A surface crowded with charges of both signs poses a hard problem for a binder: each group it covers gives up water, and a side chain that attracts one neighbour may repel the next. The site on this bacterial four-helix bundle protein was of that kind, rich in glutamate, aspartate, lysine and arginine. The binder was an antibody Fv, numbered here sequentially along each chain.

Target sequence: MNQLEMKRRTKEFAKEIIRLCRKLPNSREGRLIGDQIFRSGTSVAANYRSACRGRSKAEFISKLSIVEEEADETLFWLEVITEMKVLKCEKLDELMRENDEILAIVVASIKTAKRSKDPGPEDPALNSPQRGGVYLRLPME

Starting Fv: VH: QVQLVQSGAEVKKPGASVKVSCKAFGYTLIKRNIHWVRQAPGQGLEWVGWIRFNNGDTRYAQKFQGRVTMTRDTSISTAYMELSRLRSDDTAVYYCARYGGFSSPSSKNYWGQGTMVTVSS VL: DIQMTQSPSSVSASVGDRVTIACQASQSIEDDLNWYQQRPGKAPQLLIYKASRLASGVPSRFSGSGSGTDFTLTINSLQPEDFATYYCQQTDDYPYTFGGGTKLEIK

Folding the sequences together gives this model.
Amino acid sequence: MNQLEMKRRTKEFAKEIIRLCRKLPNSREGRLIGDQIFRSGTSVAANYRSACRGRSKAEFISKLSIVEEEADETLFWLEVITEMKVLKCEKLDELMRENDEILAIVVASIKTAKRSKDPGPEDPALNSPQRGGVYLRLPME
Amino acid sequence: QVQLVQSGAEVKKPGASVKVSCKAFGYTLIKRNIHWVRQAPGQGLEWVGWIRFNNGDTRYAQKFQGRVTMTRDTSISTAYMELSRLRSDDTAVYYCARYGGFSSPSSKNYWGQGTMVTVSS
Amino acid sequence: DIQMTQSPSSVSASVGDRVTIACQASQSIEDDLNWYQQRPGKAPQLLIYKASRLASGVPSRFSGSGSGTDFTLTINSLQPEDFATYYCQQTDDYPYTFGGGTKLEIK
């Protein structure tokens, strides 16, 4: 999984979160939970995009840690919506599966970045001389 | 590889019930939903409902509400659809299907082979 | 219930032809539309999901387009194995309704 494809996947995830929010009931819990999951779910994509523009290994790891936090919070809200039956919709399960996969990829990306001696030659798709070149091989161990 | 295998054909009289099984091979269903779709002879496809395999939550099309019950047994990776008070217009092939997601190659649908249910006096 | 109106109900075509099948929803379903191919005696097979995304293993001569209420399936350069019945299905809201089908026959 390269960073370009991950940008695409996280953006699609954000769009599907917005579409889920459109289906939530106009009730106290629907509105309040909707506000939370809208923010956290769309922030996954925004922060992943920001992480790809990081200028150092430390900055990349820091921004990916934010992506991890937002993805975990989004998963929490999806679970609450499902368990409390705020909405009974198969798309919740699809979103939870994709959320789990995004989380796993991000966690592994952080681990790989922490083991890397330098961000250079192993990620040519993301290396930019004007930005200092930040890269990562996406994980699967 | 993922495979859904359904129980065999059934012939029933009006007023009886039928229970069709759908067993998954090759994958766990724990995070998946199973959909049931039927097709009367020479007719189109009709969605019956779905069951969430994890916790047994169900959603049925309104026309089947009160006559259909979907269940599952997680220990043998099997989903069931039971239709009661059968009528002749319930004669159809009944399919189970696992629908895919929206973003990855794992988004393939998988369909069972179908179970013919014939309701006749 | 969201009604899915499929047209034409049948079409006769020759190998090599380009065929277009239409599907119309009674309300916006955004891009939550699937297309299926069903050969006689077989279960349906997914061709297109999310209106325009090709399912794994499906030849590139198949394409889908549309959003909102109006959708099309296009088959370029028809092959002998393409003669089948085609269904659209919306997955926006329950029940997940299908179109009435389009039977594609050899001319």

All structures and outcomes below were predicted by computation, and none was checked in the laboratory. Each variant was compared with the parent, the best design up to that round.

## Round 1: heavy-chain F102Y

Given heavy-chain F102Y, the variant was expected to fall short of the parent in binding. In CDR-H3, Phe102 had lain against target Glu16, Glu94, Leu95 and Glu98, whereas the tyrosine variant could not be placed reliably. The site may have had little room for an added hydroxyl, and phenylalanine was retained.

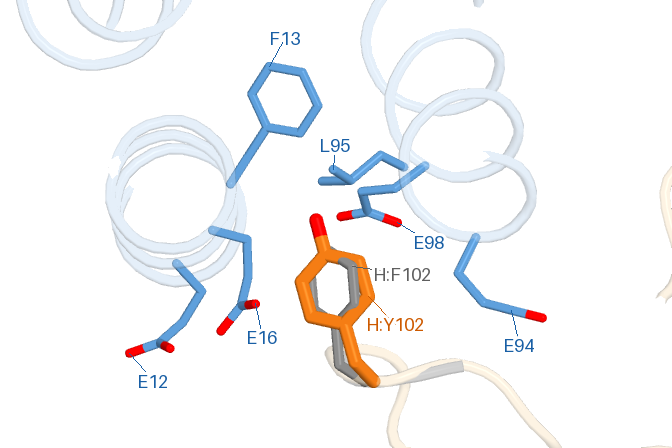
Heavy-chain F102Y, with the old side chain gray, the new one orange, and target residues including Glu16, Glu94, Leu95 and Glu98 blue. Dashes in these pictures mark polar contacts in a single prediction; the text counts only contacts that most of the models share.

## Round 2: heavy-chain T58W

Benchmarked against the parent, heavy-chain T58W ranked lower for predicted binding and was dropped. This CDR-H2 position kept its backbone hydrogen bond to target Lys88. However, heavy-chain Trp50 lost its packing against that lysine, and heavy-chain Ser103 its hydrogen bond to target Glu98, suggesting that the bulky indole disturbed the fit.

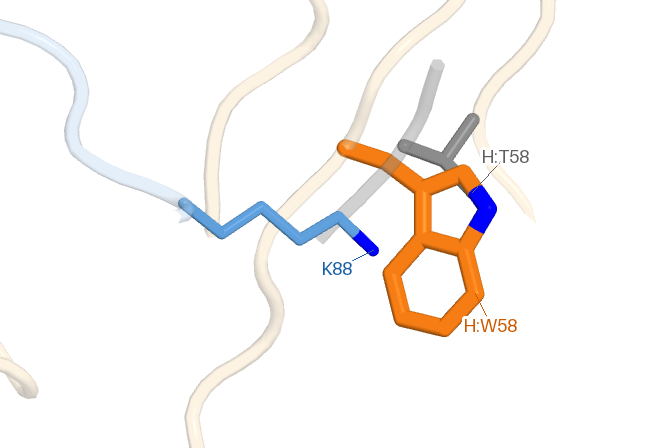
Heavy-chain T58W beside target Lys88.

## Round 3: heavy-chain P105E

Owing to heavy-chain P105E, the modelled interaction was reinforced, and the variant became the parent. The CDR-H3 proline had made no lasting contact, while glutamate formed a salt bridge with target Arg97, despite nearby target Glu94 and Glu101.

The backbone of heavy-chain Gly101, Phe102 and Ser103 also gained hydrogen bonds to target Glu94, as Ser103 gave up its bond to target Glu98. Both the new charge and release from proline's constraint may have contributed.

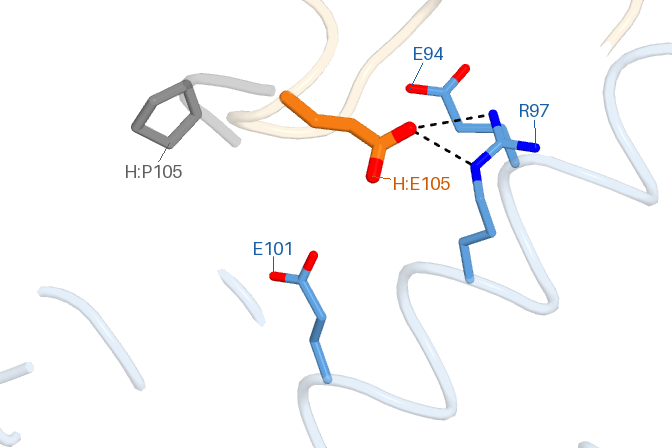
Heavy-chain P105E with target Glu94, Arg97 and Glu101, the old binder superposed on the new pose.

## Round 4: heavy-chain R32N

In the model, heavy-chain R32N left the binder about as sticky as the parent, which was retained. In CDR-H1, Arg32 had rested against target Arg97 despite their like charges; asparagine found no stable partner. Heavy-chain Asn33 and Trp50 gained contacts with target Asp93 and Cys89, but the CDR-H3 backbone bonds to target Glu94 disappeared. Gains and losses plausibly cancelled.

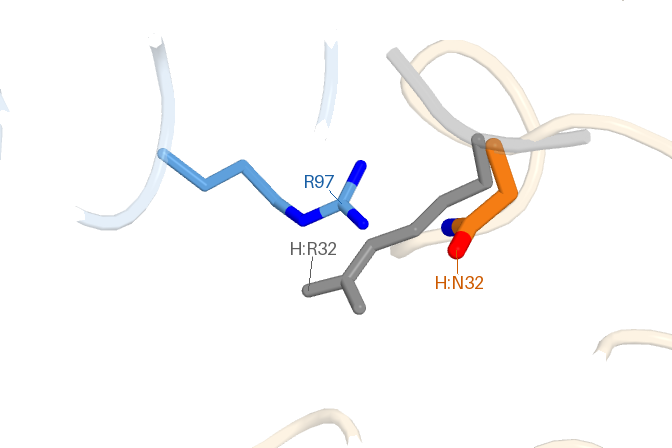
Heavy-chain R32N beside target Arg97.

## Round 5: heavy-chain R32Y/S104P

With heavy-chain R32Y/S104P, the variant was expected to surpass the parent in binding, and both mutations were carried forward. Tyr32 preserved the packing against target Arg97 without the repulsion, and heavy-chain Lys31 now packed there too. In CDR-H3, Pro104 settled against target Arg9, which serine had only grazed. Since the mutations arrived together, neither could be credited alone.

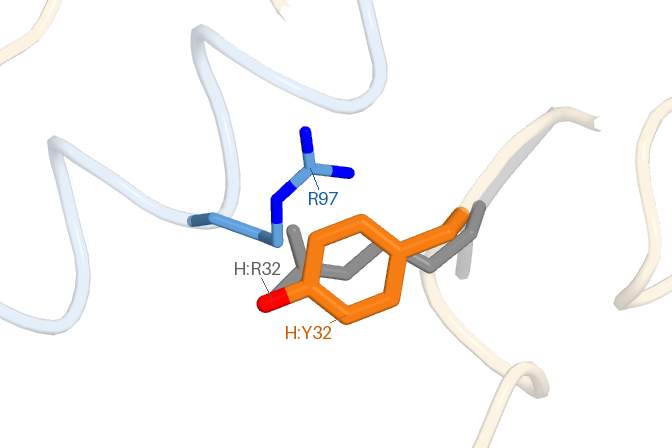
Heavy-chain R32Y beside target Arg97.

## Round 6: heavy-chain N54R

Set against the parent, heavy-chain N54R ranked higher for predicted binding and was adopted. The CDR-H2 asparagine had lacked a regular partner, and arginine merely brushed target Met96. The benefit may have been indirect: heavy-chain Trp50 gained packing with target Cys89, while heavy-chain Arg52 met target Thr82 and hydrogen-bonded to the Cys89 backbone.

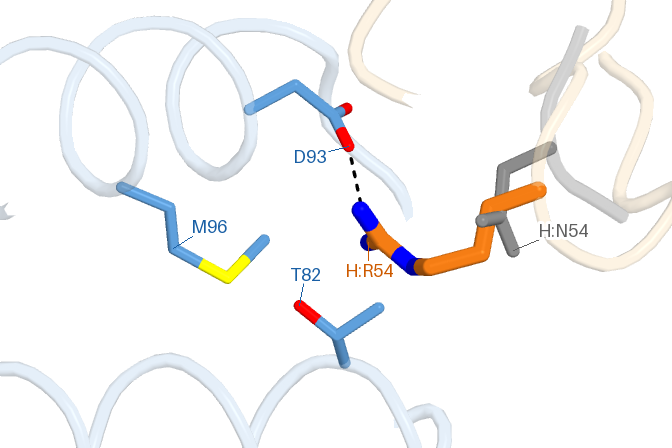
Heavy-chain N54R with target Thr82, Asp93 and Met96.

## Round 7: heavy-chain R52N

Heavy-chain R52N undermined the computed interaction and was set aside. From CDR-H2, Arg52 had formed a salt bridge with target Asp93 while also reaching target Thr82 and Cys89. Asparagine offered only a hydrogen bond to Asp93, and heavy-chain Asn33 lost its own bond to that residue. A short, neutral amide apparently could not replace arginine's reach and charge.

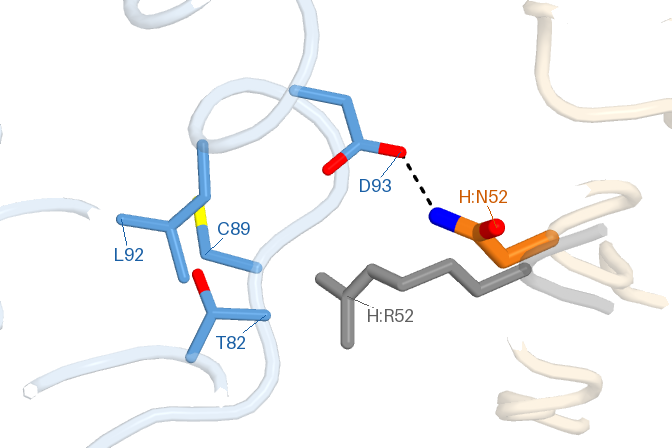
Heavy-chain R52N with target Thr82, Cys89, Leu92 and Asp93.

## Round 8: heavy-chain R52Y

Heavy-chain R52Y was predicted to render the binder far less sticky than the parent, so arginine stayed. Tyrosine lay against target Asp93 but supplied neither the salt bridge nor the hydrogen bond to target Cys89. Heavy-chain Trp50 also lost its packing with target Lys88 and Cys89. A rigid, uncharged ring seemed to cost both direct and neighbouring contacts.

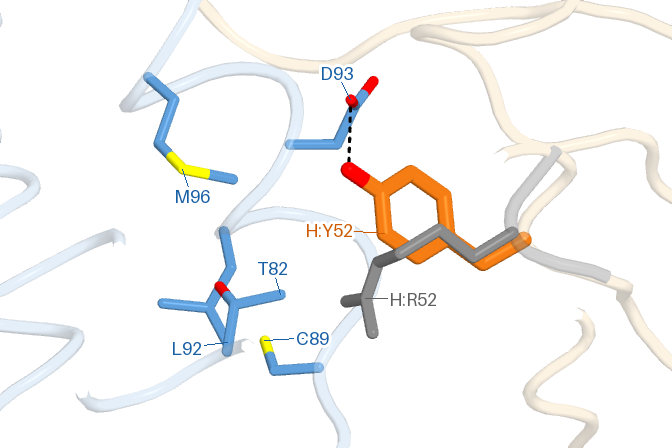
Heavy-chain R52Y with target Thr82, Cys89, Leu92, Asp93 and Met96.

## Round 9: light-chain T91V

Given light-chain T91V, the variant was expected roughly to equal the parent in binding, and it was not adopted. Both residues at this CDR-L3 position bonded to target Lys91 through the backbone, which probably made the threonine hydroxyl dispensable.

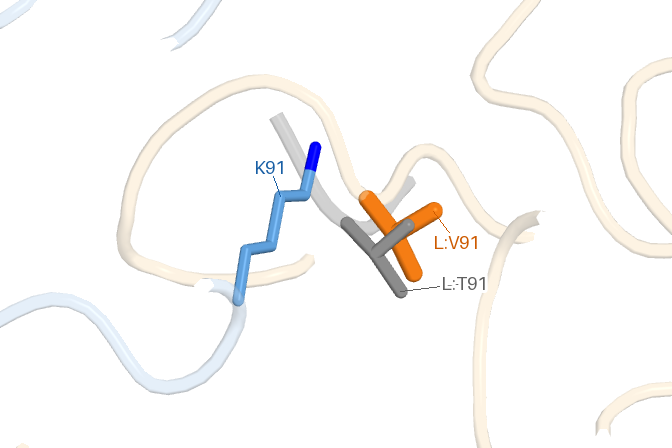
Light-chain T91V beside target Lys91.

## Round 10: heavy-chain R54Y

Compared with the parent, heavy-chain R54Y ranked far lower for predicted binding and was discarded. Tyrosine lost the glancing contact with target Met96, and heavy-chain Trp50 and Arg52 lost the contacts with target Cys89 that had accompanied N54R. This again suggested that Arg54 acted through its neighbours.

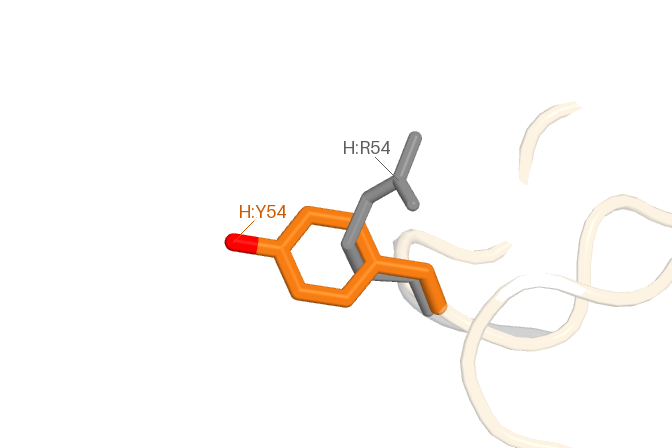
Heavy-chain R54Y, the old binder superposed on the new pose, with no target residue near enough to draw.

## Round 11: light-chain Y96E

With light-chain Y96E, the modelled interaction was strengthened, and the variant became the parent. In CDR-L3, a ring resting against target Glu90 gave way to a like charge beside it. Light-chain Tyr94 gained a hydrogen bond to Glu90, while light-chain Thr91 lost its bond to target Lys91. These contacts did not readily explain the improvement.

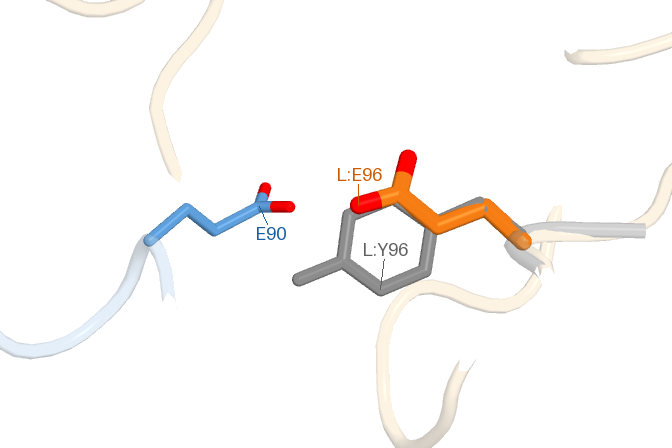
Light-chain Y96E beside target Glu90.

## Round 12: heavy-chain Y32W

As modelled, heavy-chain Y32W made the binder neither appreciably more nor less sticky, and tyrosine stayed. Either ring lay against target Arg97. Added packing by heavy-chain Arg59 and Phe102 may have offset losses elsewhere, including the salt bridge from heavy-chain Glu105 to target Arg97.

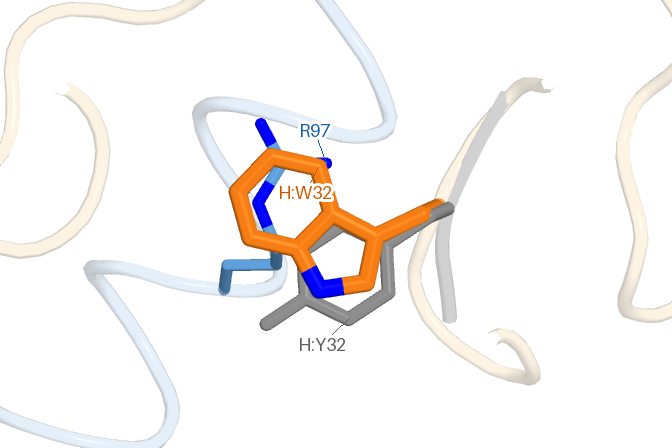
Heavy-chain Y32W beside target Arg97.

## Round 13: light-chain E30D

Carrying light-chain E30D, the variant was expected to bind about as well as the parent, which was retained. In CDR-L1, Glu30 had paired with target Arg19 and Arg22, whereas the shorter aspartate kept only the salt bridge to Arg19. The Arg22 pairing apparently contributed little.

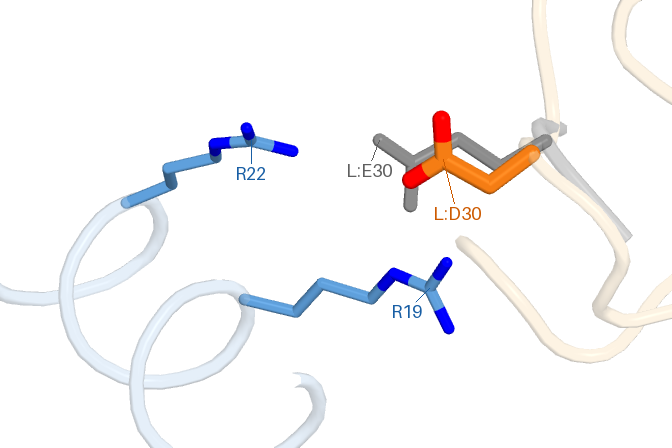
Light-chain E30D with target Arg19 and Arg22.

## Round 14: heavy-chain N33E

Benchmarked against the parent, heavy-chain N33E ranked far lower for computed binding and was rejected. In CDR-H1, Asn33 had packed against and hydrogen-bonded to target Asp93; glutamate confronted it with another negative charge. Repulsion probably unsettled the surroundings, where the losses included the salt bridge between heavy-chain Lys31 and target Asp100.

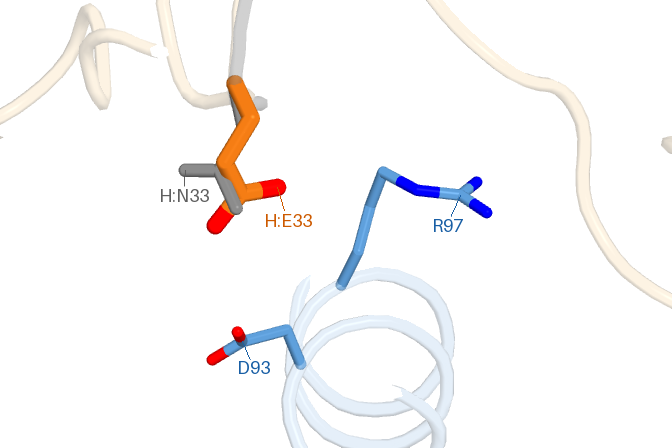
Heavy-chain N33E with target Asp93 and Arg97, the old binder superposed on the new pose.

## What the site favored

The best design was that of round 11, combining heavy-chain R32Y/N54R/S104P/P105E with light-chain Y96E. It ranked far above the start for predicted binding, and its interface was modelled with confidence.

Final Fv: VH: QVQLVQSGAEVKKPGASVKVSCKAFGYTLIKYNIHWVRQAPGQGLEWVGWIRFRNGDTRYAQKFQGRVTMTRDTSISTAYMELSRLRSDDTAVYYCARYGGFSPESSKNYWGQGTMVTVSS VL: DIQMTQSPSSVSASVGDRVTIACQASQSIEDDLNWYQQRPGKAPQLLIYKASRLASGVPSRFSGSGSGTDFTLTINSLQPEDFATYYCQQTDDYPETFGGGTKLEIK

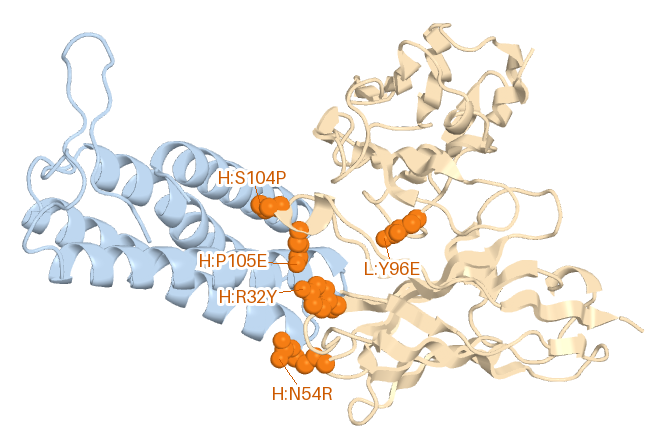
The final complex, with the target pale blue, the binder pale orange, and side chains that differ from the start as orange spheres.

Around target Asp93, the predictions favored a long cation at heavy-chain position 52 and a neutral amide at 33, supported by arginine at 54. At target Arg97 they favored heavy-chain Glu105 and accepted either tyrosine or tryptophan at heavy-chain 32. The preferred CDR-H3 held Phe102 against target Leu95, Pro104 against target Arg9, and its backbone toward target Glu94.

Light-chain acids at 30, 31, 32 and 92 met the target's basic residues, although only position 30 was varied, and either acid served there. Glutamate was preferred to tyrosine at light-chain 96 for unclear reasons. On the heavy chain, the predictions argued against tyrosine at 52, 54 or 102, tryptophan at 58, a short neutral side chain at 52, and an acid at 33 facing target Asp93.